A nanobody against a lipid-binding protein from a Flavobacteriaceae bacterium

A tryptophan set between two prolines marks one loop of this Flavobacteriaceae lipid-binding protein. Together with a tyrosine and a lysine on another loop and one face of a helix, it forms the site approached by a nanobody. All structures and binding effects described here come from computational prediction, and none from laboratory measurement.

Target: MQVPFFHIRKTSILILAMLFSFNGHAQENWRLKKDRNGVKIYSRDYPNSKFKEYKAIMVVKTSLQEVKAIVLDADNLKNWNYKTSKSKLVKKIDENKFIFYLFNDMPWPVLNRDHVSDVAVTYPNDKSIRINISPNNDILPENKGTVRITNFKGFWLLEETSKGISITHQLFGDPEGGVPAWLVNSQLVKSPYTSFNNLKDLLENKDD

Starting nanobody: EVQLVESGGGLVQAGGSLRLSCVASGITLEDDFLAWYRQPPGNERDWVATIYDDKSLLADSVKGRFTVSRDNAKNTLYLQMNSLEPEDTATYYCWDDEDKIWGQGTLVTVSS

Predicted complex (target, then binder):
């Protein structure tokens, strides 16, 4: 004979947990590191890593399609993304799936890094676009003198709001190669802050 | 005009100390990756130190003898050189990795 379950107590716990998550978007162990020029940068620890994750947020008066077009223009990422000296569309698989190659300059004595990513576009609803970024470690050979980053994960989230398009970029990456964590983590603010300001300039100066 | 200007070089005897300064104008050094390099006579330019915020990396040849620091209020990068050796004789340059700008250099000569 089965004993009755404690449904009421579990239901009460779930309701209380949902109330705490109302303000949790910026509260999930995210620490605000910079809030300037309309750009906010947060960082947090990443599970099982000495390297941190960042989140960058801004709102720009533009359209979802204009932001999507710039973010997905692989060949031109090098023109606005921080310390990116090479960027290329490796392959367009379909309208929502791409393979990108990026090469990032590092300060001496750290070797330069590159990575190859699967880029997947999804539409959570009719007012948002999510662009997922994950490693593609099999399609391109490594280059001598460059460290291939193979452990990274991130996304862009583009959302219509009453004030414009909210643009969120979240990224974790292990730089490989035994680089001290403080060196990598010290760039977690400068990199996305610079890239977001450049992106904002492109979006604000574009003909509509 | 954007420039980096090093100073504080000179002649010093082995075992002595010098403090080099690199003052920026036309740009702000705050929140930049900054570095010191040196070029011994007749040789290539060698990396000495890199600093970001309050943390630094030093070349093995100078660890324990040199310290790099910065003063954001003065827009200035420093290199404190202690226990100088004749092998430290070089022209010392500062480098801003964000703006890709070299200073003009300051000569350090260490006599035996």
């Amino acid at each position: 004979m089965q004993v009755p379950f404690f449904h009421i107590r579990k239901t009460s716990i779930l309701i209380l947990a949902m109330l705490f998550s109302f303000n949790g978007h910026a509260q999930e162990n995210w620490r605000l590191k910079k809030d300037r020029n309309g750009v906010k940068i947060y960082s947090r620890d990443y599970p099982n890593s000495k390297f941190k994750e960042y989140k960058a947020i801004m709102v720009v008066k533009t359209s979802l399609q204009e932001v999507k077009a710039i973010v997905l223009d692989a060949d031109n990422l090098k023109n606005w993304n921080y310390k990116t000296s090479k960027s290329k569309l490796v392959k367009k698989i379909d309208e929502n799936k791409f393979i990108f190659y990026l090469f990032n300059d590092m300060p001496w004595p750290v070797l330069n890094r590159d990575h190859v990513s699967d880029v997947a576009v999804t539409y959570p609803n009719d007012k948002s676009i999510r662009i997922n970024i994950s490693p593609n470690n099999d399609i391109l050979p490594e280059n001598k003198g460059t460290v291939r980053i193979t452990n990274f994960k991130g996304f862009w989230l583009l959302e219509e709001t009453s004030k414009g398009i909210s643009i969120t970029h979240q990224l974790f990456g292990d730089p490989e190669g035994g680089v001290p964590a403080w060196l990598v983590n010290s760039q977690l603010v400068k990199s996305p802050y610079t890239s977001f300001n450049n992106l904002k300039d492109l979006l604000e100066n574009k003909d509509d | 005009e954007v420039q980096l200007v090093e100073s504080g070089g000179g002649l010093v005897q082995a075992g002595g100390s010098l403090r080099l300064s690199c003052v920026a104008s036309g740009i702000t050094l705050e929140d930049d990756f900054l570095a010191w390099y040196r070029q011994p006579p007749g040789n290539e330019r060698d990396w000495v130190a890199t600093i970001y915020d309050d943390k630094s990396l030093l070349a093995d040849s100078v660890k324990g003898r040199f310290t790099v620091s910065r003063d954001n209020a003065k827009n200035t990068l420093y290199l404190q050189m202690n226990s100088l050796e004749p092998e430290d004789t070089a022209t010392y340059y500062c480098w801003d990795d964000e703006d890709k700008i070299w200073g003009q250099g300051t000569l350090v000569t260490v006599s035996s």

Residues are numbered sequentially along each chain, without an antibody numbering scheme. Each candidate carries changes to the parent, the best nanobody so far.

1. D31R and F33D alter CDR1, where the Asp31 backbone hydrogen-bonds to target Lys190 and Phe33 rests against target Pro107, Leu183 and Gln187. Relative to the parent, the pair is predicted to make a far poorer binder, with no reliable placement on the target. A positive charge near lysine and a carboxylate on a largely nonpolar patch could each be costly.

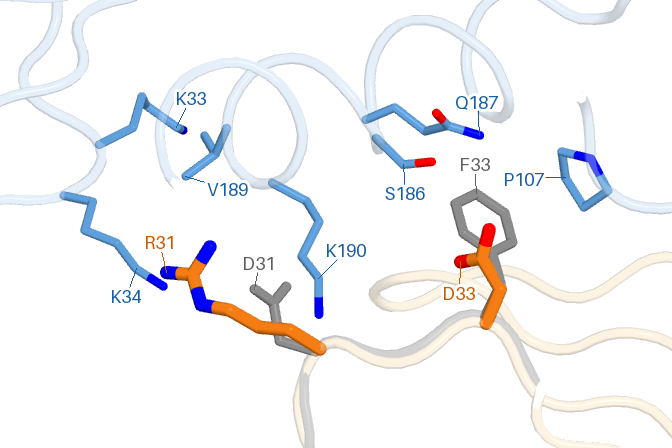
D31R and F33D laid onto the parent's pose near target Lys34, Pro107, Gln187 and Lys190, with old side chains gray, new ones orange and target residues blue. Throughout, dashed lines are the polar contacts of just the one model drawn; some don't hold up in repeat predictions, and the text doesn't count them.

2. L57I replaces a CDR2 leucine touching target Pro109 and Trp182, while D97W replaces a CDR3 aspartate that touches target Pro107 and salt-bridges to Lys83. The modelled complex binds more tightly, and both changes are kept. Ile57 retains the leucine's partners. Trp97 preserves a backbone hydrogen bond to Lys83, adds one to the Met106 backbone and spreads over target Lys83, Asp105, Met106 and Pro107. Broader packing may outweigh the lost salt bridge, though neither change is isolated.

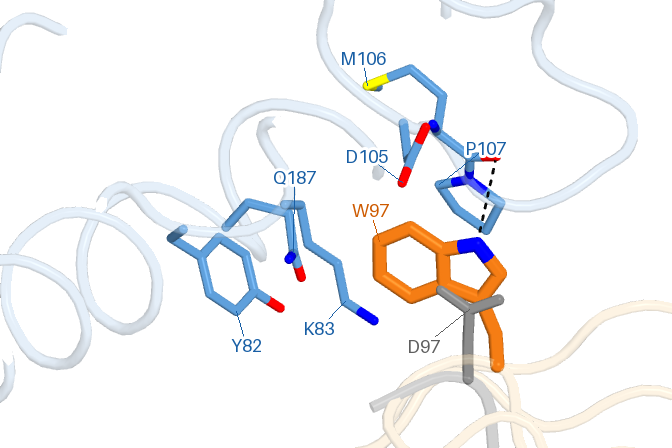
D97W beside target Lys83, Asp105, Met106 and Pro107.

3. Y52H replaces a CDR2 tyrosine that lies against target Ser186 and hydrogen-bonds to its backbone. Carrying it, the nanobody forms a stronger predicted interaction and becomes the parent. His52 still touches Ser186 but lacks the hydrogen bond. The smaller ring may sit more comfortably against the helix, although the contacts do not explain the gain.

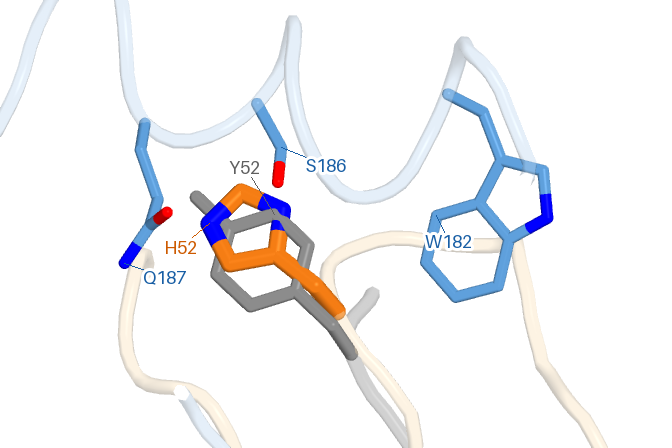
Y52H near target Trp182, Ser186 and Gln187.

4. H52Y and K55E alter the CDR2 histidine beside target Ser186 and the lysine lying on target Trp182. With both in place, the target is predicted to be engaged less well. Tyr52 recovers its hydrogen bond, and Glu55 still meets Trp182. Undoing the previous gain could account for the loss, leaving the effect of glutamate uncertain.

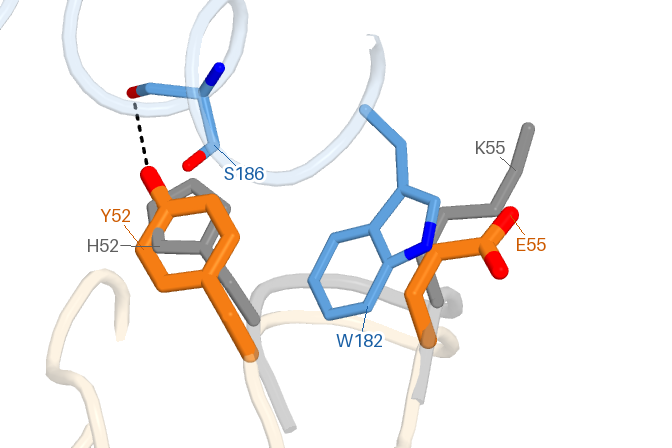
H52Y and K55E beside target Trp182 and Ser186.

5. D31N and S56T affect peripheral residues: in this parent Asp31 only grazes target Lys190, as Ser56 does target Trp182. The pair makes a poorer binder in the prediction. Asn31 gains a backbone hydrogen bond to Lys190 and Thr56 stays marginal, while binder Trp97 loses its bond to target Met106. Removing a negative charge near target lysines may contribute.

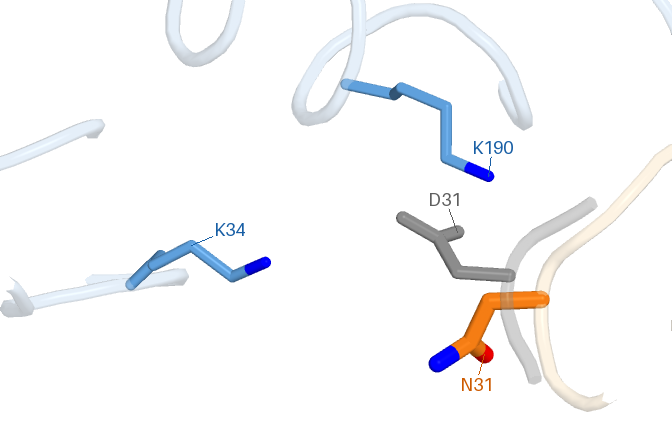
D31N near target Lys34 and Lys190.

6. K55N replaces the lysine on target Trp182, and W97D the tryptophan spanning target Lys83 and Asp105 to Pro107. The complex is computed to bind less tightly than the parent's. Asn55 keeps the Trp182 contact. Asp97 regains its salt bridge but packs only against Pro107, and binder Lys100 again approaches the like-charged target Lys83. Lost tryptophan packing is the likelier cause.

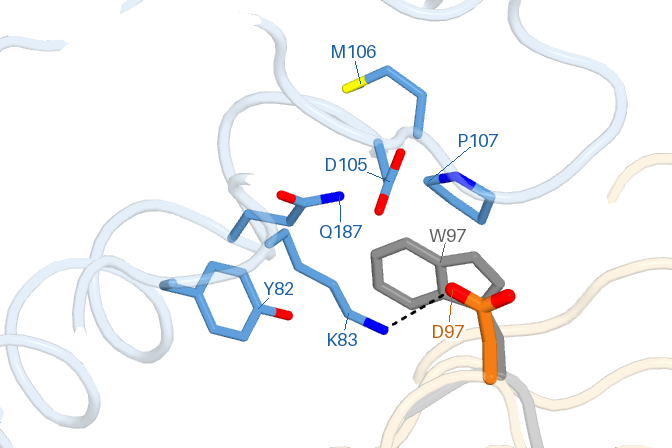
W97D beside target Lys83, Asp105, Met106 and Pro107.

7. F33N removes the ring touching target Pro107, Leu183, Ser186 and Gln187. E98D shortens a CDR3 glutamate that hydrogen-bonds to target Tyr82 and Lys83 and touches Lys190. The predicted interaction roughly matches that of the parent, which is retained. Asn33 touches Pro107 and hydrogen-bonds to Gln187, while Asp98 keeps the glutamate's bonds and adds packing against Tyr82 and Lys83. These gains may offset the missing ring.

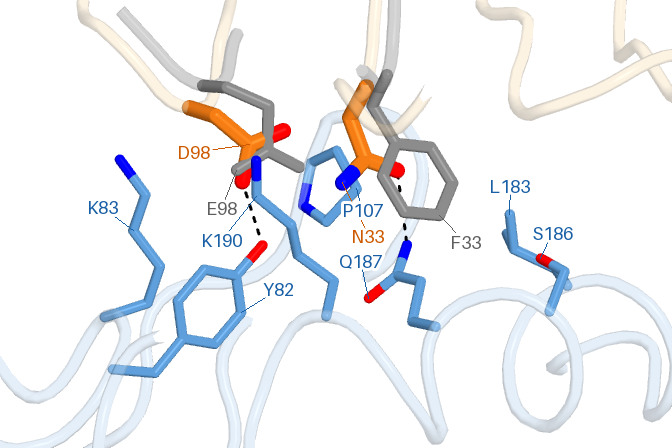
F33N and E98D among target Tyr82, Lys83, Pro107, Gln187 and Lys190.

8. F33L replaces the same ring, and K55S the lysine on target Trp182. The modelled nanobody engages the target far worse. Ser55 still touches Trp182, but Leu33 reaches only target Pro107 and Leu183. Binder Ile57 also loses target Pro109, and binder Trp97 its bond to Met106. Leucine perhaps offers neither the ring's reach nor a compensating hydrogen bond, though Ser55 may share the blame.

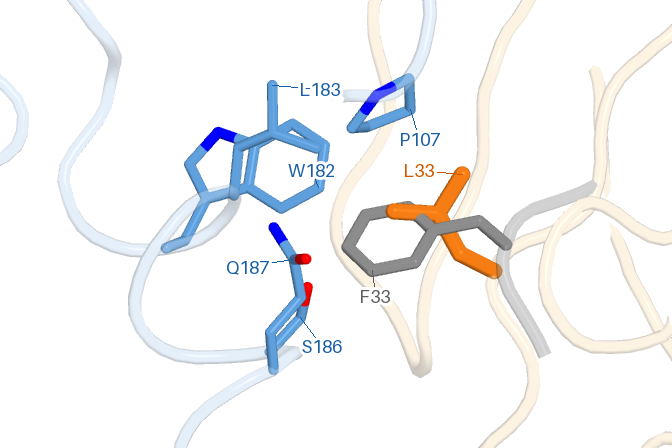
F33L near target Pro107, Leu183, Ser186 and Gln187.

9. T50D replaces a CDR2 threonine hydrogen-bonded to the backbone of target Trp108. Alone, it makes a far poorer predicted binder, for which no dependable pose emerges. A carboxylate probably cannot reproduce the hydroxyl's bond, and would be costly to strip of water beside this nonpolar loop.

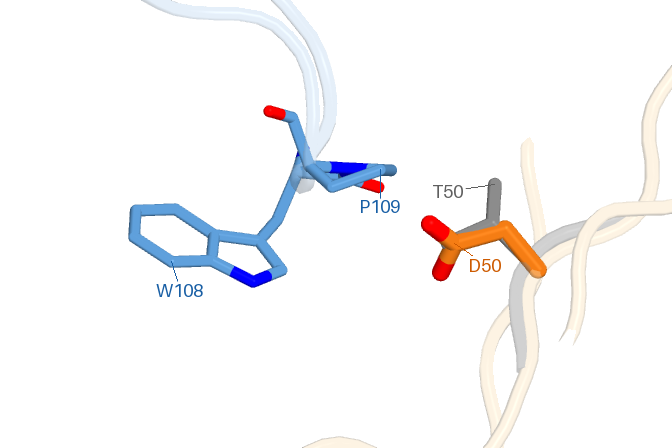
T50D laid onto the parent's pose beside target Trp108 and Pro109.

10. T50Q lengthens that same hydrogen-bonding residue, while E98F replaces the glutamate contacting target Tyr82, Lys83 and Lys190. The complex is expected to bind far less tightly, and its arrangement is uncertain. Glutamine may be too long for the threonine's place, and phenylalanine cannot make the acid's polar side-chain contacts. Either could suffice.

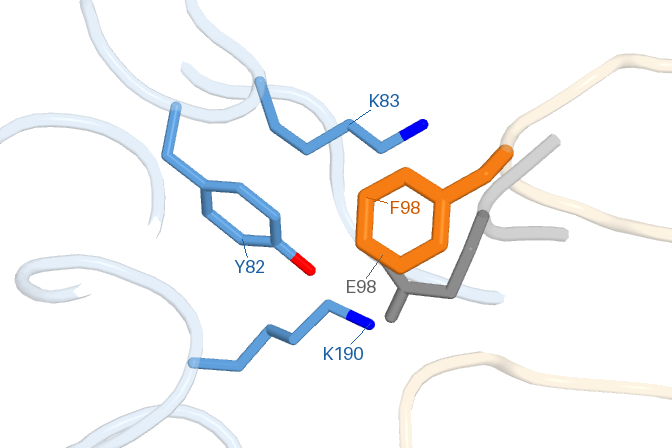
E98F laid onto the parent's pose near target Tyr82, Lys83 and Lys190.

11. D32Q removes a CDR1 salt bridge to target Lys190, and F33Y adds a hydroxyl to the ring between target Pro107 and the helix. The computed interaction is stronger, and both changes carry forward. Gln32 only brushes Lys190, whereas Tyr33 lies against Pro107 and Lys190 and hydrogen-bonds to target Ser186. Binder Glu98 also regains packing against target Tyr82. Combining a ring with a polar tip plausibly helps, but the credit cannot be divided.

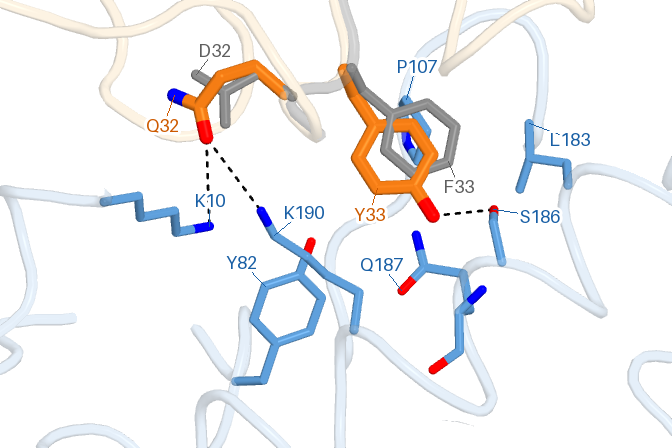
D32Q and F33Y, with the old binder laid onto the new pose, near target Pro107, Ser186 and Lys190.

12. T50V exchanges the hydroxyl bonded to target Trp108 for a methyl group, and D99S replaces a CDR3 aspartate at the fringe of target Lys83. Predicted engagement is far worse, with no trustworthy pose. Since valine preserves threonine's shape, the missing hydroxyl is the natural suspect, although the lost charge at position 99 may also matter.

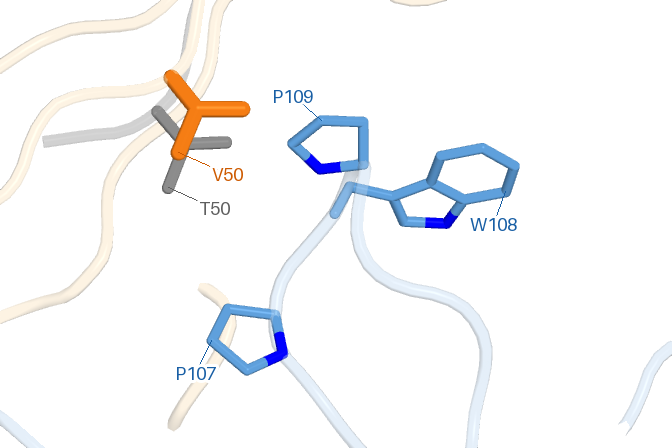
T50V beside target Pro107, Trp108 and Pro109.

13. W97I replaces the indole covering target Lys83, Asp105, Met106 and Pro107. This change is predicted to make a far poorer binder, which cannot be placed reliably. Hydrophobicity alone is apparently insufficient: a short, branched side chain probably cannot substitute for the broad, flat ring.

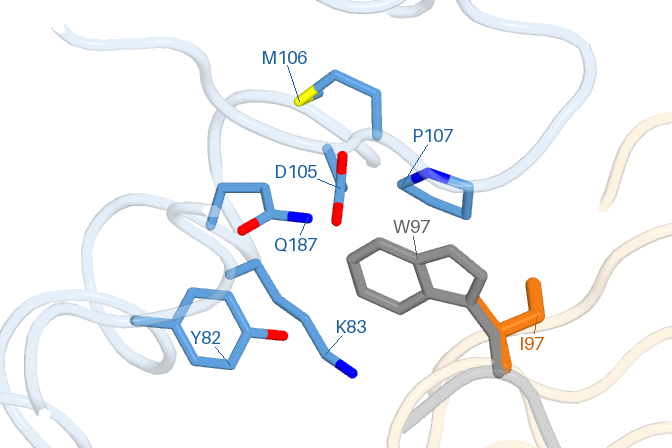
W97I laid onto the parent's pose near target Lys83, Asp105, Met106 and Pro107.

14. I57F enlarges the residue touching target Pro109 and Trp182. The modelled complex binds less tightly than the parent's. Phe57 keeps both partners and also reaches target Val110, Pro180 and Leu183, so the loss is not one of contact. The ring may crowd a space better suited to a compact aliphatic group.

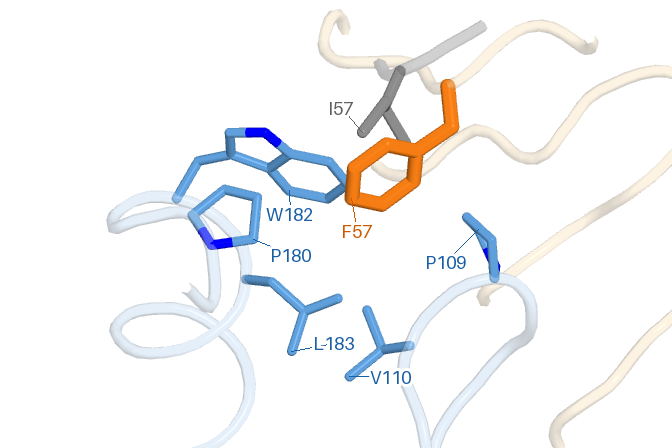
I57F among target Pro109, Val110, Pro180, Trp182 and Leu183.

15. Y33Q replaces the tyrosine that touches target Pro107 and Lys190 and hydrogen-bonds to Ser186. The predicted interaction is far weaker. Gln33 keeps the hydrogen bond but loses the packing, and binder Asp31 loses its backbone bond and salt bridge to Lys190. A polar tip seems insufficient without contact with Pro107, which even the shorter asparagine of candidate 7 retains.

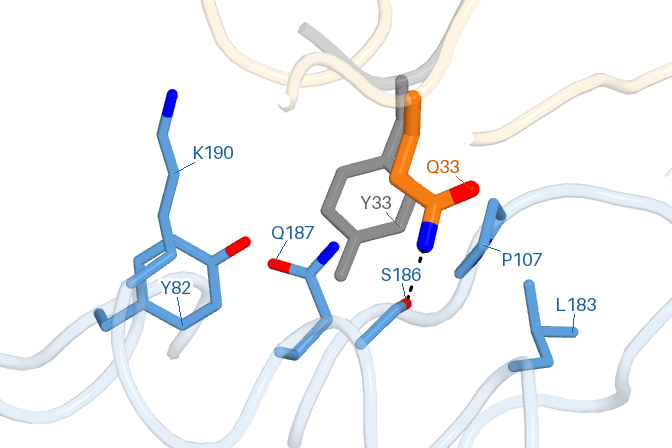
Y33Q near target Pro107, Ser186 and Lys190.

16. K55N replaces the lysine on target Trp182. E98D shortens the glutamate that hydrogen-bonds to target Tyr82 and Lys83 and now salt-bridges to Lys190. The target is predicted to be engaged better, and both changes are kept. Asn55 still touches Trp182, and Asp98 preserves all these polar links. The contacts reveal no clear cause. Each change appeared earlier without a net gain, so its value may depend on the accompanying residues.

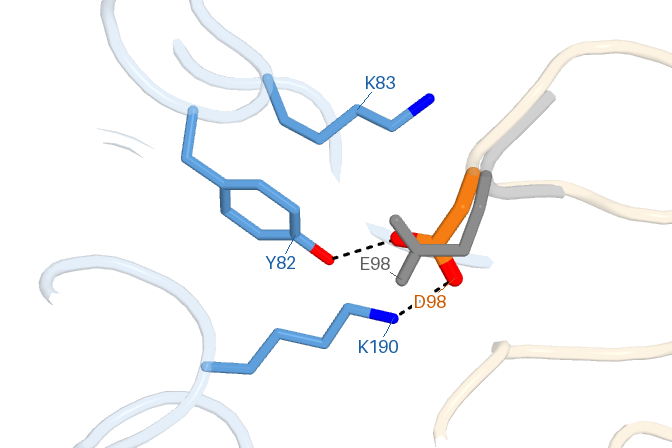
E98D beside target Tyr82, Lys83 and Lys190.

Candidate 16 is the best design overall, carrying D32Q, F33Y, Y52H, K55N, L57I, D97W and E98D. Its interface is modelled with confidence, and it is predicted to bind far better than the starting nanobody.

Final nanobody: EVQLVESGGGLVQAGGSLRLSCVASGITLEDQYLAWYRQPPGNERDWVATIHDDNSILADSVKGRFTVSRDNAKNTLYLQMNSLEPEDTATYYCWDWDDKIWGQGTLVTVSS

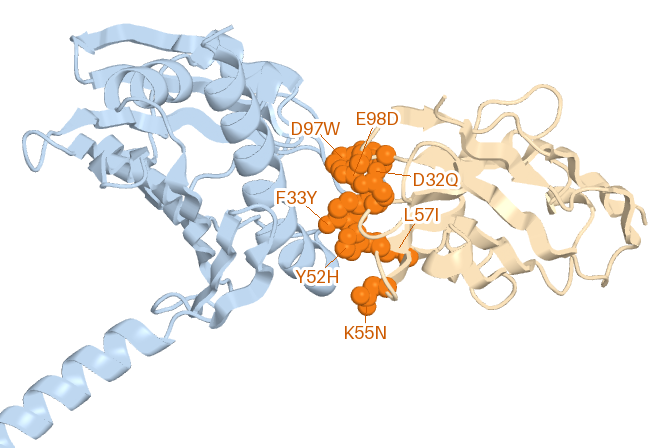
The final complex, with the target pale blue, the binder pale orange and the side chains that differ from the start shown as orange spheres.

The predictions favor a binder that closely fits the target loop from Asp105 to Pro109. Binder Trp97 covers its first part, the unchanged framework Trp47 lies against Trp108 and Pro109, and Thr50 hydrogen-bonds to the Trp108 backbone. A compact aliphatic residue at binder position 57 spans Pro109 and Trp182.

Along the target helix, they favor tyrosine at binder position 33, which joins packing on Pro107 to a hydrogen bond with Ser186, and histidine over tyrosine at 52. An acid at binder position 98 links target Tyr82, Lys83 and Lys190, while binder Asp31 pairs with target Lys34 in the final model. Evidence for Gln32, Asn55 and Asp98 comes only from paired changes.

The predictions argue against replacing binder Thr50 or Trp97, putting phenylalanine at 57, or giving up the ring at 33 for glutamine. Extra contacts and individual salt bridges are unreliable guides here, and the fit of each side chain appears to matter more.